Scientist: Which surface of Pcc1, an archaeal transcription factor, does this 88-residue minibinder cover?

The target sequence: MIILAEFEFDLGTISRIIYESLLPELEEEYQRTRSTLRLEQDTLILNVEADDLVSMRAALNGWLRLVKISCEMTSMHKL

The starting binder: QEREVELYESPENRRRIQEFIRELERRPGLTVMDAIIELANHILDLAGEEAGPSERAVLRARIPAEELSKPASPESLLRAFGIPPPSQ

Predicted complex (target, then binder):
Amino acid sequence: MIILAEFEFDLGTISRIIYESLLPELEEEYQRTRSTLRLEQDTLILNVEADDLVSMRAALNGWLRLVKISCEMTSMHKL
Amino acid sequence: QEREVELYESPENRRRIQEFIRELERRPGLTVMDAIIELANHILDLAGEEAGPSERAVLRARIPAEELSKPASPESLLRAFGIPPPSQ
Repeated sequence: MIILAEFEFDLGTISRIIYESLLPELEEEYQRTRSTLRLEQDTLILNVEADDLVSMRAALNGWLRLVKISCEMTSMHKL
Repeated sequence: QEREVELYESPENRRRIQEFIRELERRPGLTVMDAIIELANHILDLAGEEAGPSERAVLRARIPAEELSKPASPESLLRAFGIPPPSQ
């Protein structure tokens, strides 16, 4: 079974900052997953492909929590 | 006939997801990102019950910027995942 996940986040003016903060996480190859991260204008697009549900859950929990934390931290520094 | 199957395509899974979203609404102070994480995990749990070995299971969501600054709402969560509202 192949599971595909695509999450699009309209981040507005902070999109580049969030995108750049997440790029290093692509260097961490999780077993049985393939992830891409794209920035199209102000939209951050995360794609994950996984070979099983356990792998997809681990990847999505990791990625989505990172997006959440990055957005929160960037909002805290906004004056 | 080979196609991507969305994890919530079955009527039973749609009802379970809609019910889960109502439970999330009862949690005060839940941010949209926390709700998205909880809902994604719930959808993956349902997929483990239904997906066949030959199917490609798909999960898609889009979160508008205006939703990131608001508490989660059932309507915005359903819209983010492309799930029709319940008919009640």

Colleague: Its second strand pairs with the target's exposed strand edge, from Ile2 to Asp10, while its second helix lies against the target helix bearing Arg57, Leu64 and Lys68. Every structure and binding effect here is computed, judged from how a modelled interface looks rather than measured.

Scientist: The first design puts serine in place of Ala40, a helix residue grazing target Phe7 and Leu64, and methionine in place of Leu59, a strand residue against target Ala5 and Phe7. How does its affinity compare?

Colleague: It is predicted to outperform the start and becomes the incumbent. Met59 keeps Phe7 and trades Ala5 for target Leu60, which Ser40 also brushes. Methionine's flexible reach may help, but the mutations arrive together.

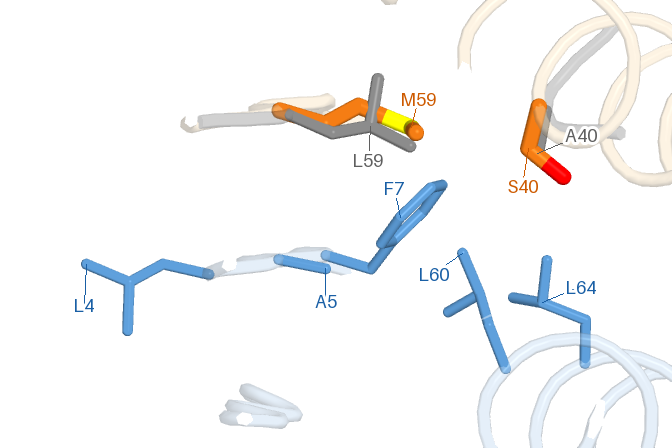
Methionine in place of Leu59 and serine in place of Ala40 near target Phe7, Leu60 and Leu64, with old side chains gray, new ones orange and target residues blue. Here and below, any dashes link polar atoms that lie close in one sampled model; only those that persist from model to model count as bonds in the text.

Scientist: Does methionine in place of Leu68, a loop residue skimming target Leu11 and Cys71, loosen the hold?

Colleague: No, the predicted hold is unaffected, so the incumbent stays. Met68 settles against Cys71, apparently too little to matter alone.

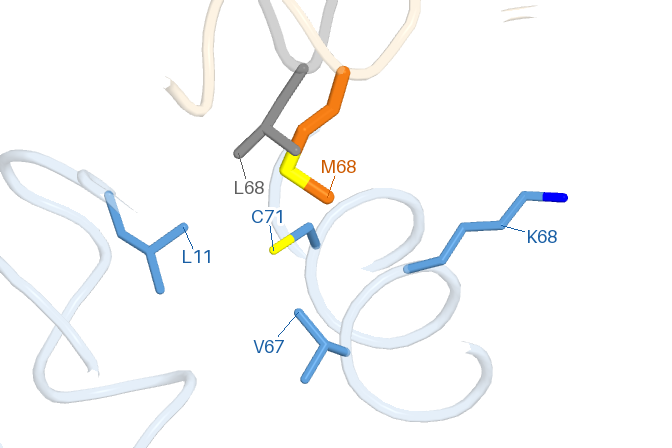
Methionine in place of Leu68, near target Leu11 and Cys71.

Scientist: Take glutamine in place of Asp45, tryptophan in place of Met59 and histidine in place of Ala65. The old residues respectively form a salt bridge with target Arg57, touch target Phe7 and Leu60, and touch target Leu11 from a loop. Is binding unchanged?

Colleague: No, predicted binding goes down. Neutral Gln45 loses the salt bridge, Trp59 gives up Phe7 for target Ile3 and Ala5, and His65 adds packing on target Asp10. Either loss could be responsible.

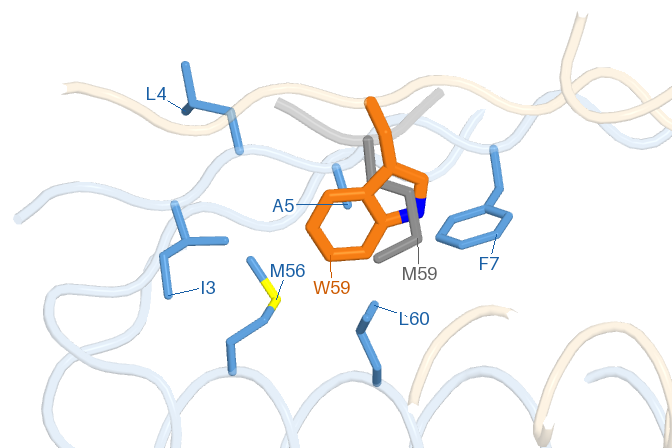
Tryptophan in place of Met59, near target Ile3, Ala5, Phe7 and Leu60.

Scientist: Would I regret ordering isoleucine in place of Arg56, a strand residue that hardly meets target Ile2 and Leu4?

Colleague: Not really; expected binding is unchanged. Ile56 nestles against both, but that hydrophobic contact seems to add little.

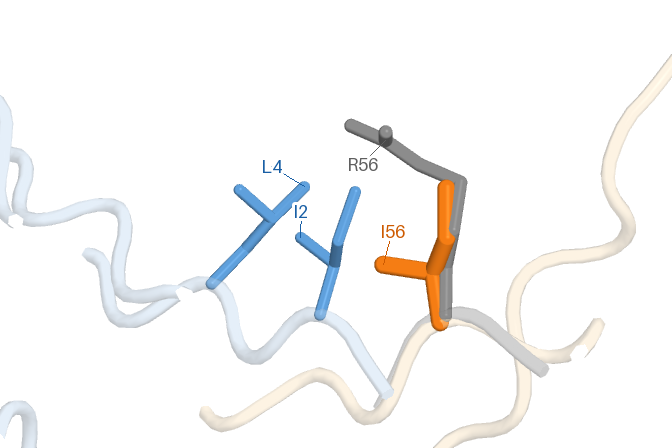
Isoleucine in place of Arg56, beside target Ile2 and Leu4.

Scientist: How about that mutation plus leucine in place of Met59, again on target Phe7 and Leu60, and lysine in place of Ser76, which has no lasting target contact?

Colleague: Its predicted affinity falls short of the incumbent's. Leu59 loses Leu60, and binder Ile36 leaves Phe7. Since Ile56 alone is neutral and Lys76 stays clear of the target, leucine is the likeliest cause.

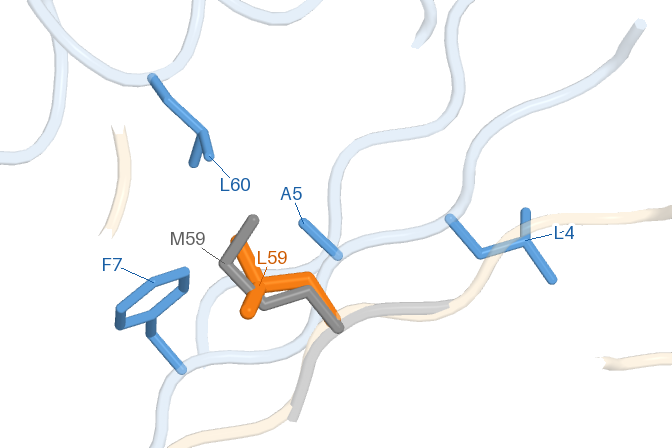
Leucine in place of Met59, near target Ala5, Phe7 and Leu60.

Scientist: Do valine in place of Ile83 and glycine in place of Ser87, both in the tail and off the interface, weaken the grip?

Colleague: No, the modelled grip holds steady. Neither new residue engages the target either.

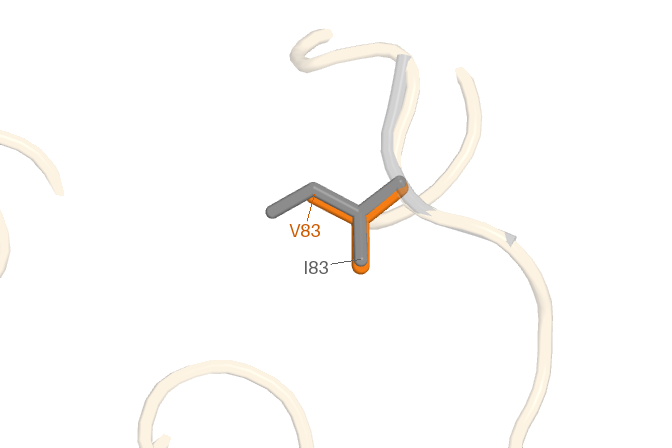
Valine in place of Ile83, with no target residue close enough to draw.

Scientist: Does binding stay put with leucine in place of Met59 and valine in place of Ile63, a strand residue resting on target Phe9?

Colleague: No, computed binding drops. Val63 keeps Phe9 and the strand pairing, whereas Leu59 again misses target Leu60, which strengthens the case against leucine.

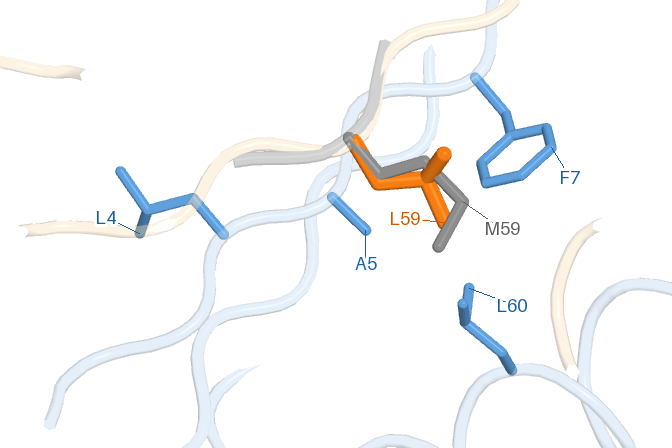
Leucine in place of Met59, beside target Leu4, Phe7 and Leu60.

Scientist: Would I regret tryptophan in place of Glu4, a first-strand residue brushing target Leu4, with proline in place of Ala65, whose backbone hydrogen-bonds to target Asp10?

Colleague: Probably; predicted binding gets worse. Trp4 covers target Ile2 and Leu4, but Pro65 loses the Asp10 bond and the contact with target Leu11. Proline has no amide hydrogen to donate, a plausible cause, though tryptophan may share the blame.

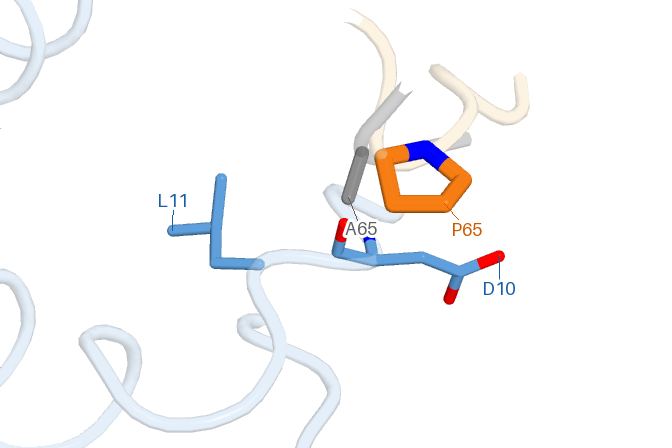
Proline in place of Ala65, beside target Asp10 and Leu11.

Scientist: How does a design compare with proline in place of both Ala51, in a loop on target Met1, and Ala57, backbone-bonded to target Ile2 and Leu4?

Colleague: Its predicted affinity closely matches the incumbent's. Both prolines touch Met1, and Pro57 keeps the Leu4 bond while losing the one to Ile2. This end of the pairing seems forgiving.

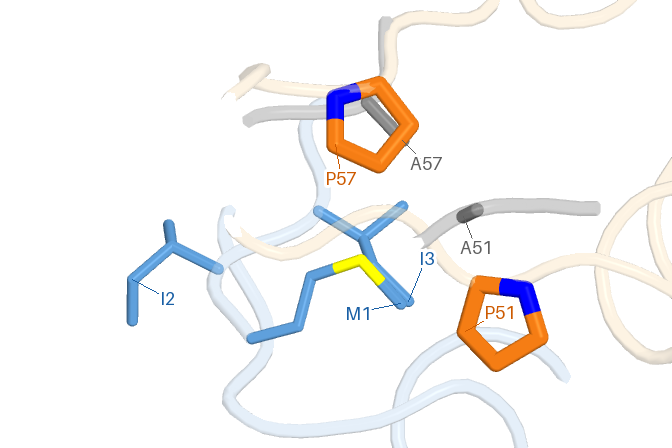
Prolines in place of Ala51 and Ala57, near target Met1, Ile2 and Ile3.

Scientist: Consider valine in place of Ala51 and glutamate in place of Gly52, both by target Met1, with isoleucine in place of Ala65, on target Leu11. Is the hold reduced?

Colleague: No, it is computed to be much the same. Val51 keeps Met1, Glu52 makes no stable contact, and Ile65 extends to target Ile14, with no net benefit.

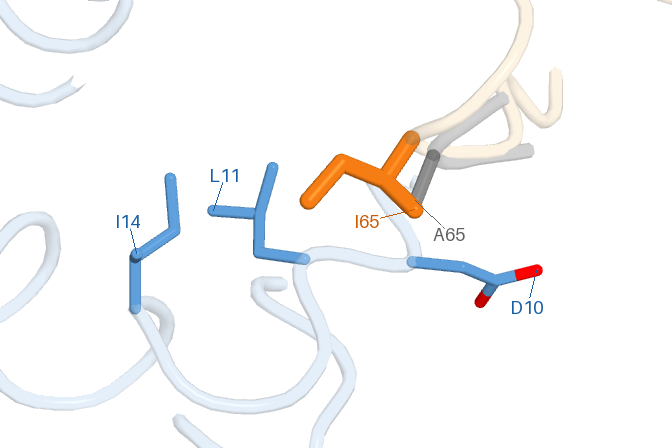
Isoleucine in place of Ala65, near target Asp10, Leu11 and Ile14.

Scientist: Does proline in place of Ala57 alone, on the backbone of target Ile2 and Leu4, leave binding unchanged?

Colleague: Yes, as modelled. The Ile2 bond disappears again, perhaps offset by the ring lying against target Met1 and Ile3.

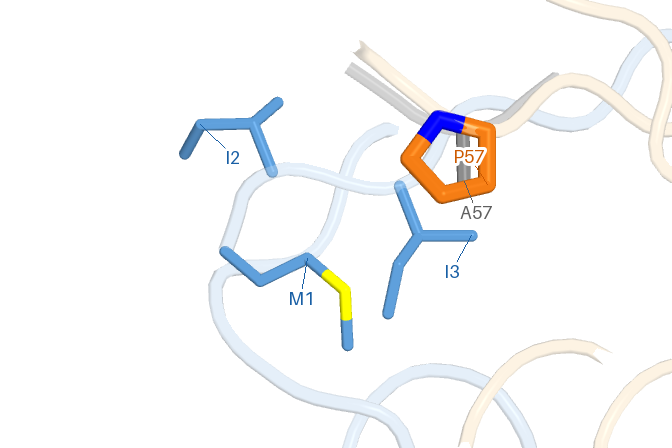
Proline in place of Ala57, beside target Met1, Ile2 and Ile3.

Scientist: Is it a mistake to order threonine in place of Ile37, a helix residue against target Leu64 and Arg65, with leucine in place of Arg60, a strand residue grazing target Glu6?

Colleague: Probably; expected binding is weaker. Leu60 in the binder still only grazes Glu6, while the smaller, polar Thr37 merely skims target Asn61 and Leu64. Lost hydrophobic packing is the likelier cause, though losing a positive charge near Glu6 could contribute.

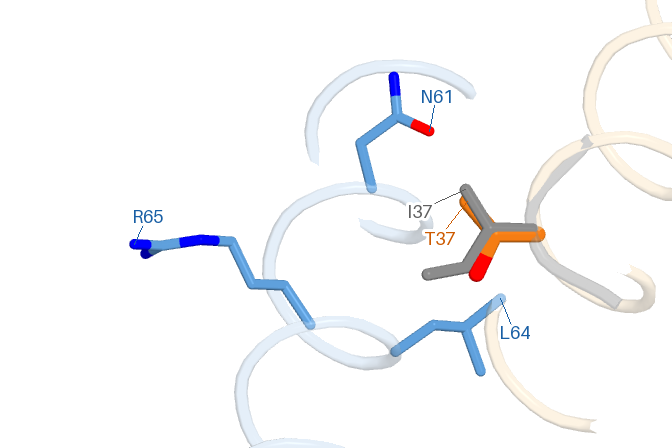
Threonine in place of Ile37, near target Asn61, Leu64 and Arg65.

Scientist: Next comes proline in place of Glu2, off the interface, valine in place of Ile63, on target Phe9, and methionine in place of Leu68, just short of packing on target Cys71. How does that compare?

Colleague: It outperforms the incumbent in predicted affinity and replaces it, carrying all three mutations forward. Val63 keeps Phe9, Met68 meets Cys71, and Pro2 stays away from the target. Met68 alone is neutral, and these contacts don't explain the gain.

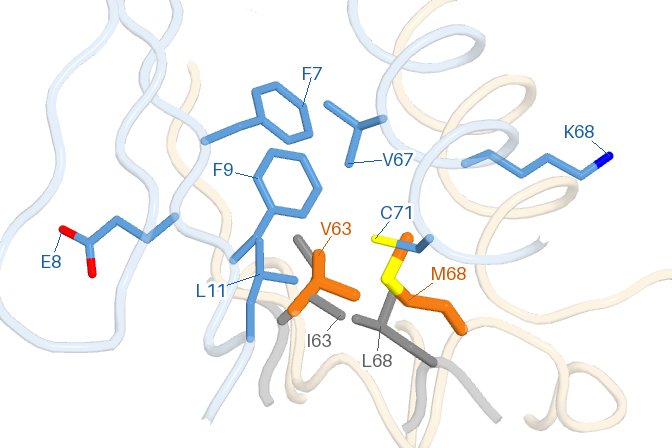
Valine in place of Ile63 and methionine in place of Leu68, near target Phe9, Leu11 and Cys71.

Scientist: Does alanine in place of Met59, with its contacts to target Phe7 and Leu60, reduce the hold?

Colleague: Yes, the predicted hold is far weaker. The backbone bonds to target Leu4 and Glu6 survive, but both side-chain contacts vanish, probably leaving a hydrophobic cavity.

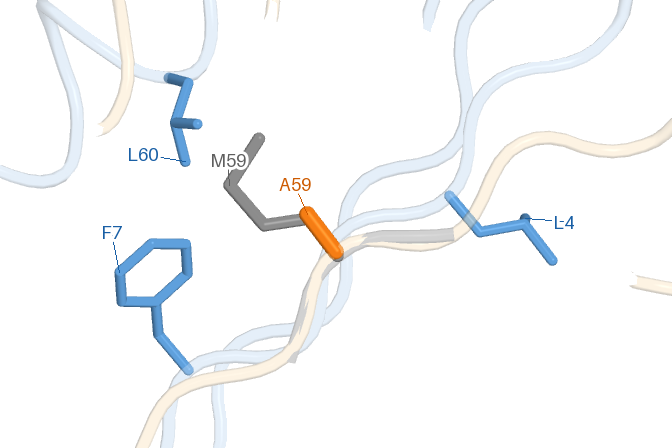
Alanine in place of Met59, near target Leu4, Phe7 and Leu60.

Scientist: Is binding unchanged with lysine in place of Arg56, now on target Ile2, and aspartate in place of Glu66, a loop residue without regular target contact?

Colleague: Yes, by prediction, so the incumbent stays. Both keep their charge; Lys56 touches target Ile2 and Leu4, and Asp66 remains uninvolved.

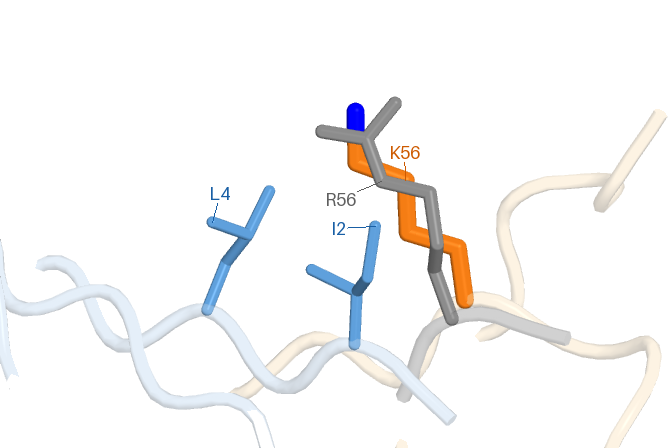
Lysine in place of Arg56, beside target Ile2 and Leu4.

Scientist: Would I regret leucine in place of Ala65, which bonds to target Asp10 and touches target Leu11?

Colleague: No, it improves predicted binding and is kept. Leu65 retains both contacts and adds target Ile14 and Cys71, while binder Met68 gains target Phe9. Leucine probably fills this hydrophobic corner out to Cys71, which histidine, proline and isoleucine miss, though those come with different companion mutations.

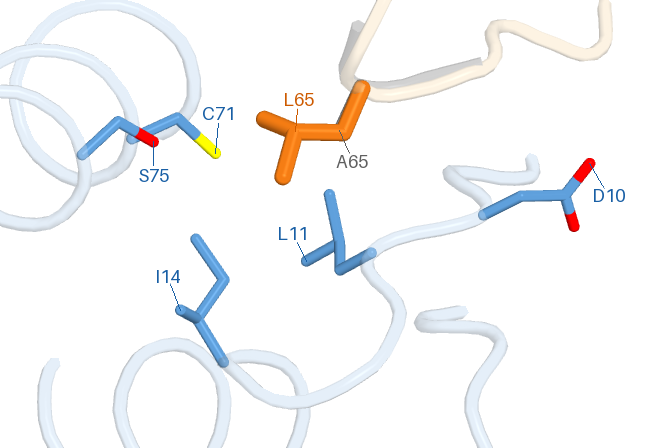
Leucine in place of Ala65, near target Asp10, Leu11, Ile14 and Cys71.

Scientist: Which design is best overall?

Colleague: That one, carrying Pro2, Ser40, Met59, Val63, Leu65 and Met68. It is predicted to bind far better than the start, with a confidently modelled interface.

Its sequence: QPREVELYESPENRRRIQEFIRELERRPGLTVMDAIIELSNHILDLAGEEAGPSERAVMRARVPLEEMSKPASPESLLRAFGIPPPSQ

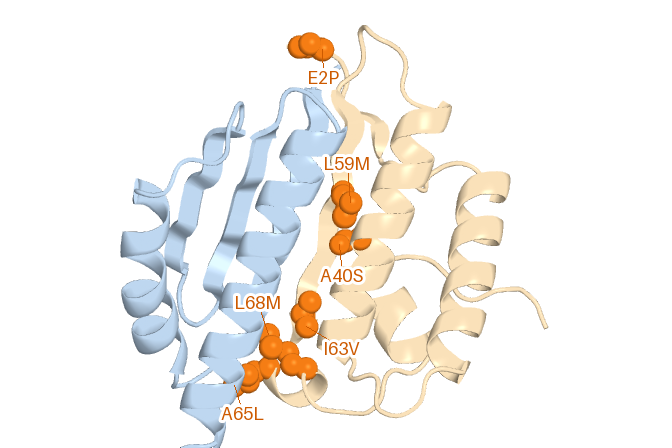
The final complex, with the target pale blue, the binder pale orange and side chains that differ from the start as orange spheres.

Scientist: So what does this target want?

Colleague: The predictions favor a binder strand paired along the target's edge through Asp10, backed by well-fitted hydrophobic side chains. They favor methionine at binder position 59, spanning target Phe7 and Leu60, and leucine at 65, reaching target Leu11, Ile14 and Cys71. Valine or isoleucine at 63 covers target Phe9, and Ile37 covers target Leu64. Salt bridges complete the modelled interface: binder Asp34 to target Lys68, binder Asp45 to target Arg57, and binder Arg62 to target Glu8 and Asp10.

They argue most strongly against alanine at 59. Less certainly, because other mutations accompany them, they disfavor leucine or tryptophan there, proline at 65, threonine at 37 and removing the charge at 45. The mutations in the binder's tail and at positions 51, 56 and 57 make little predicted difference.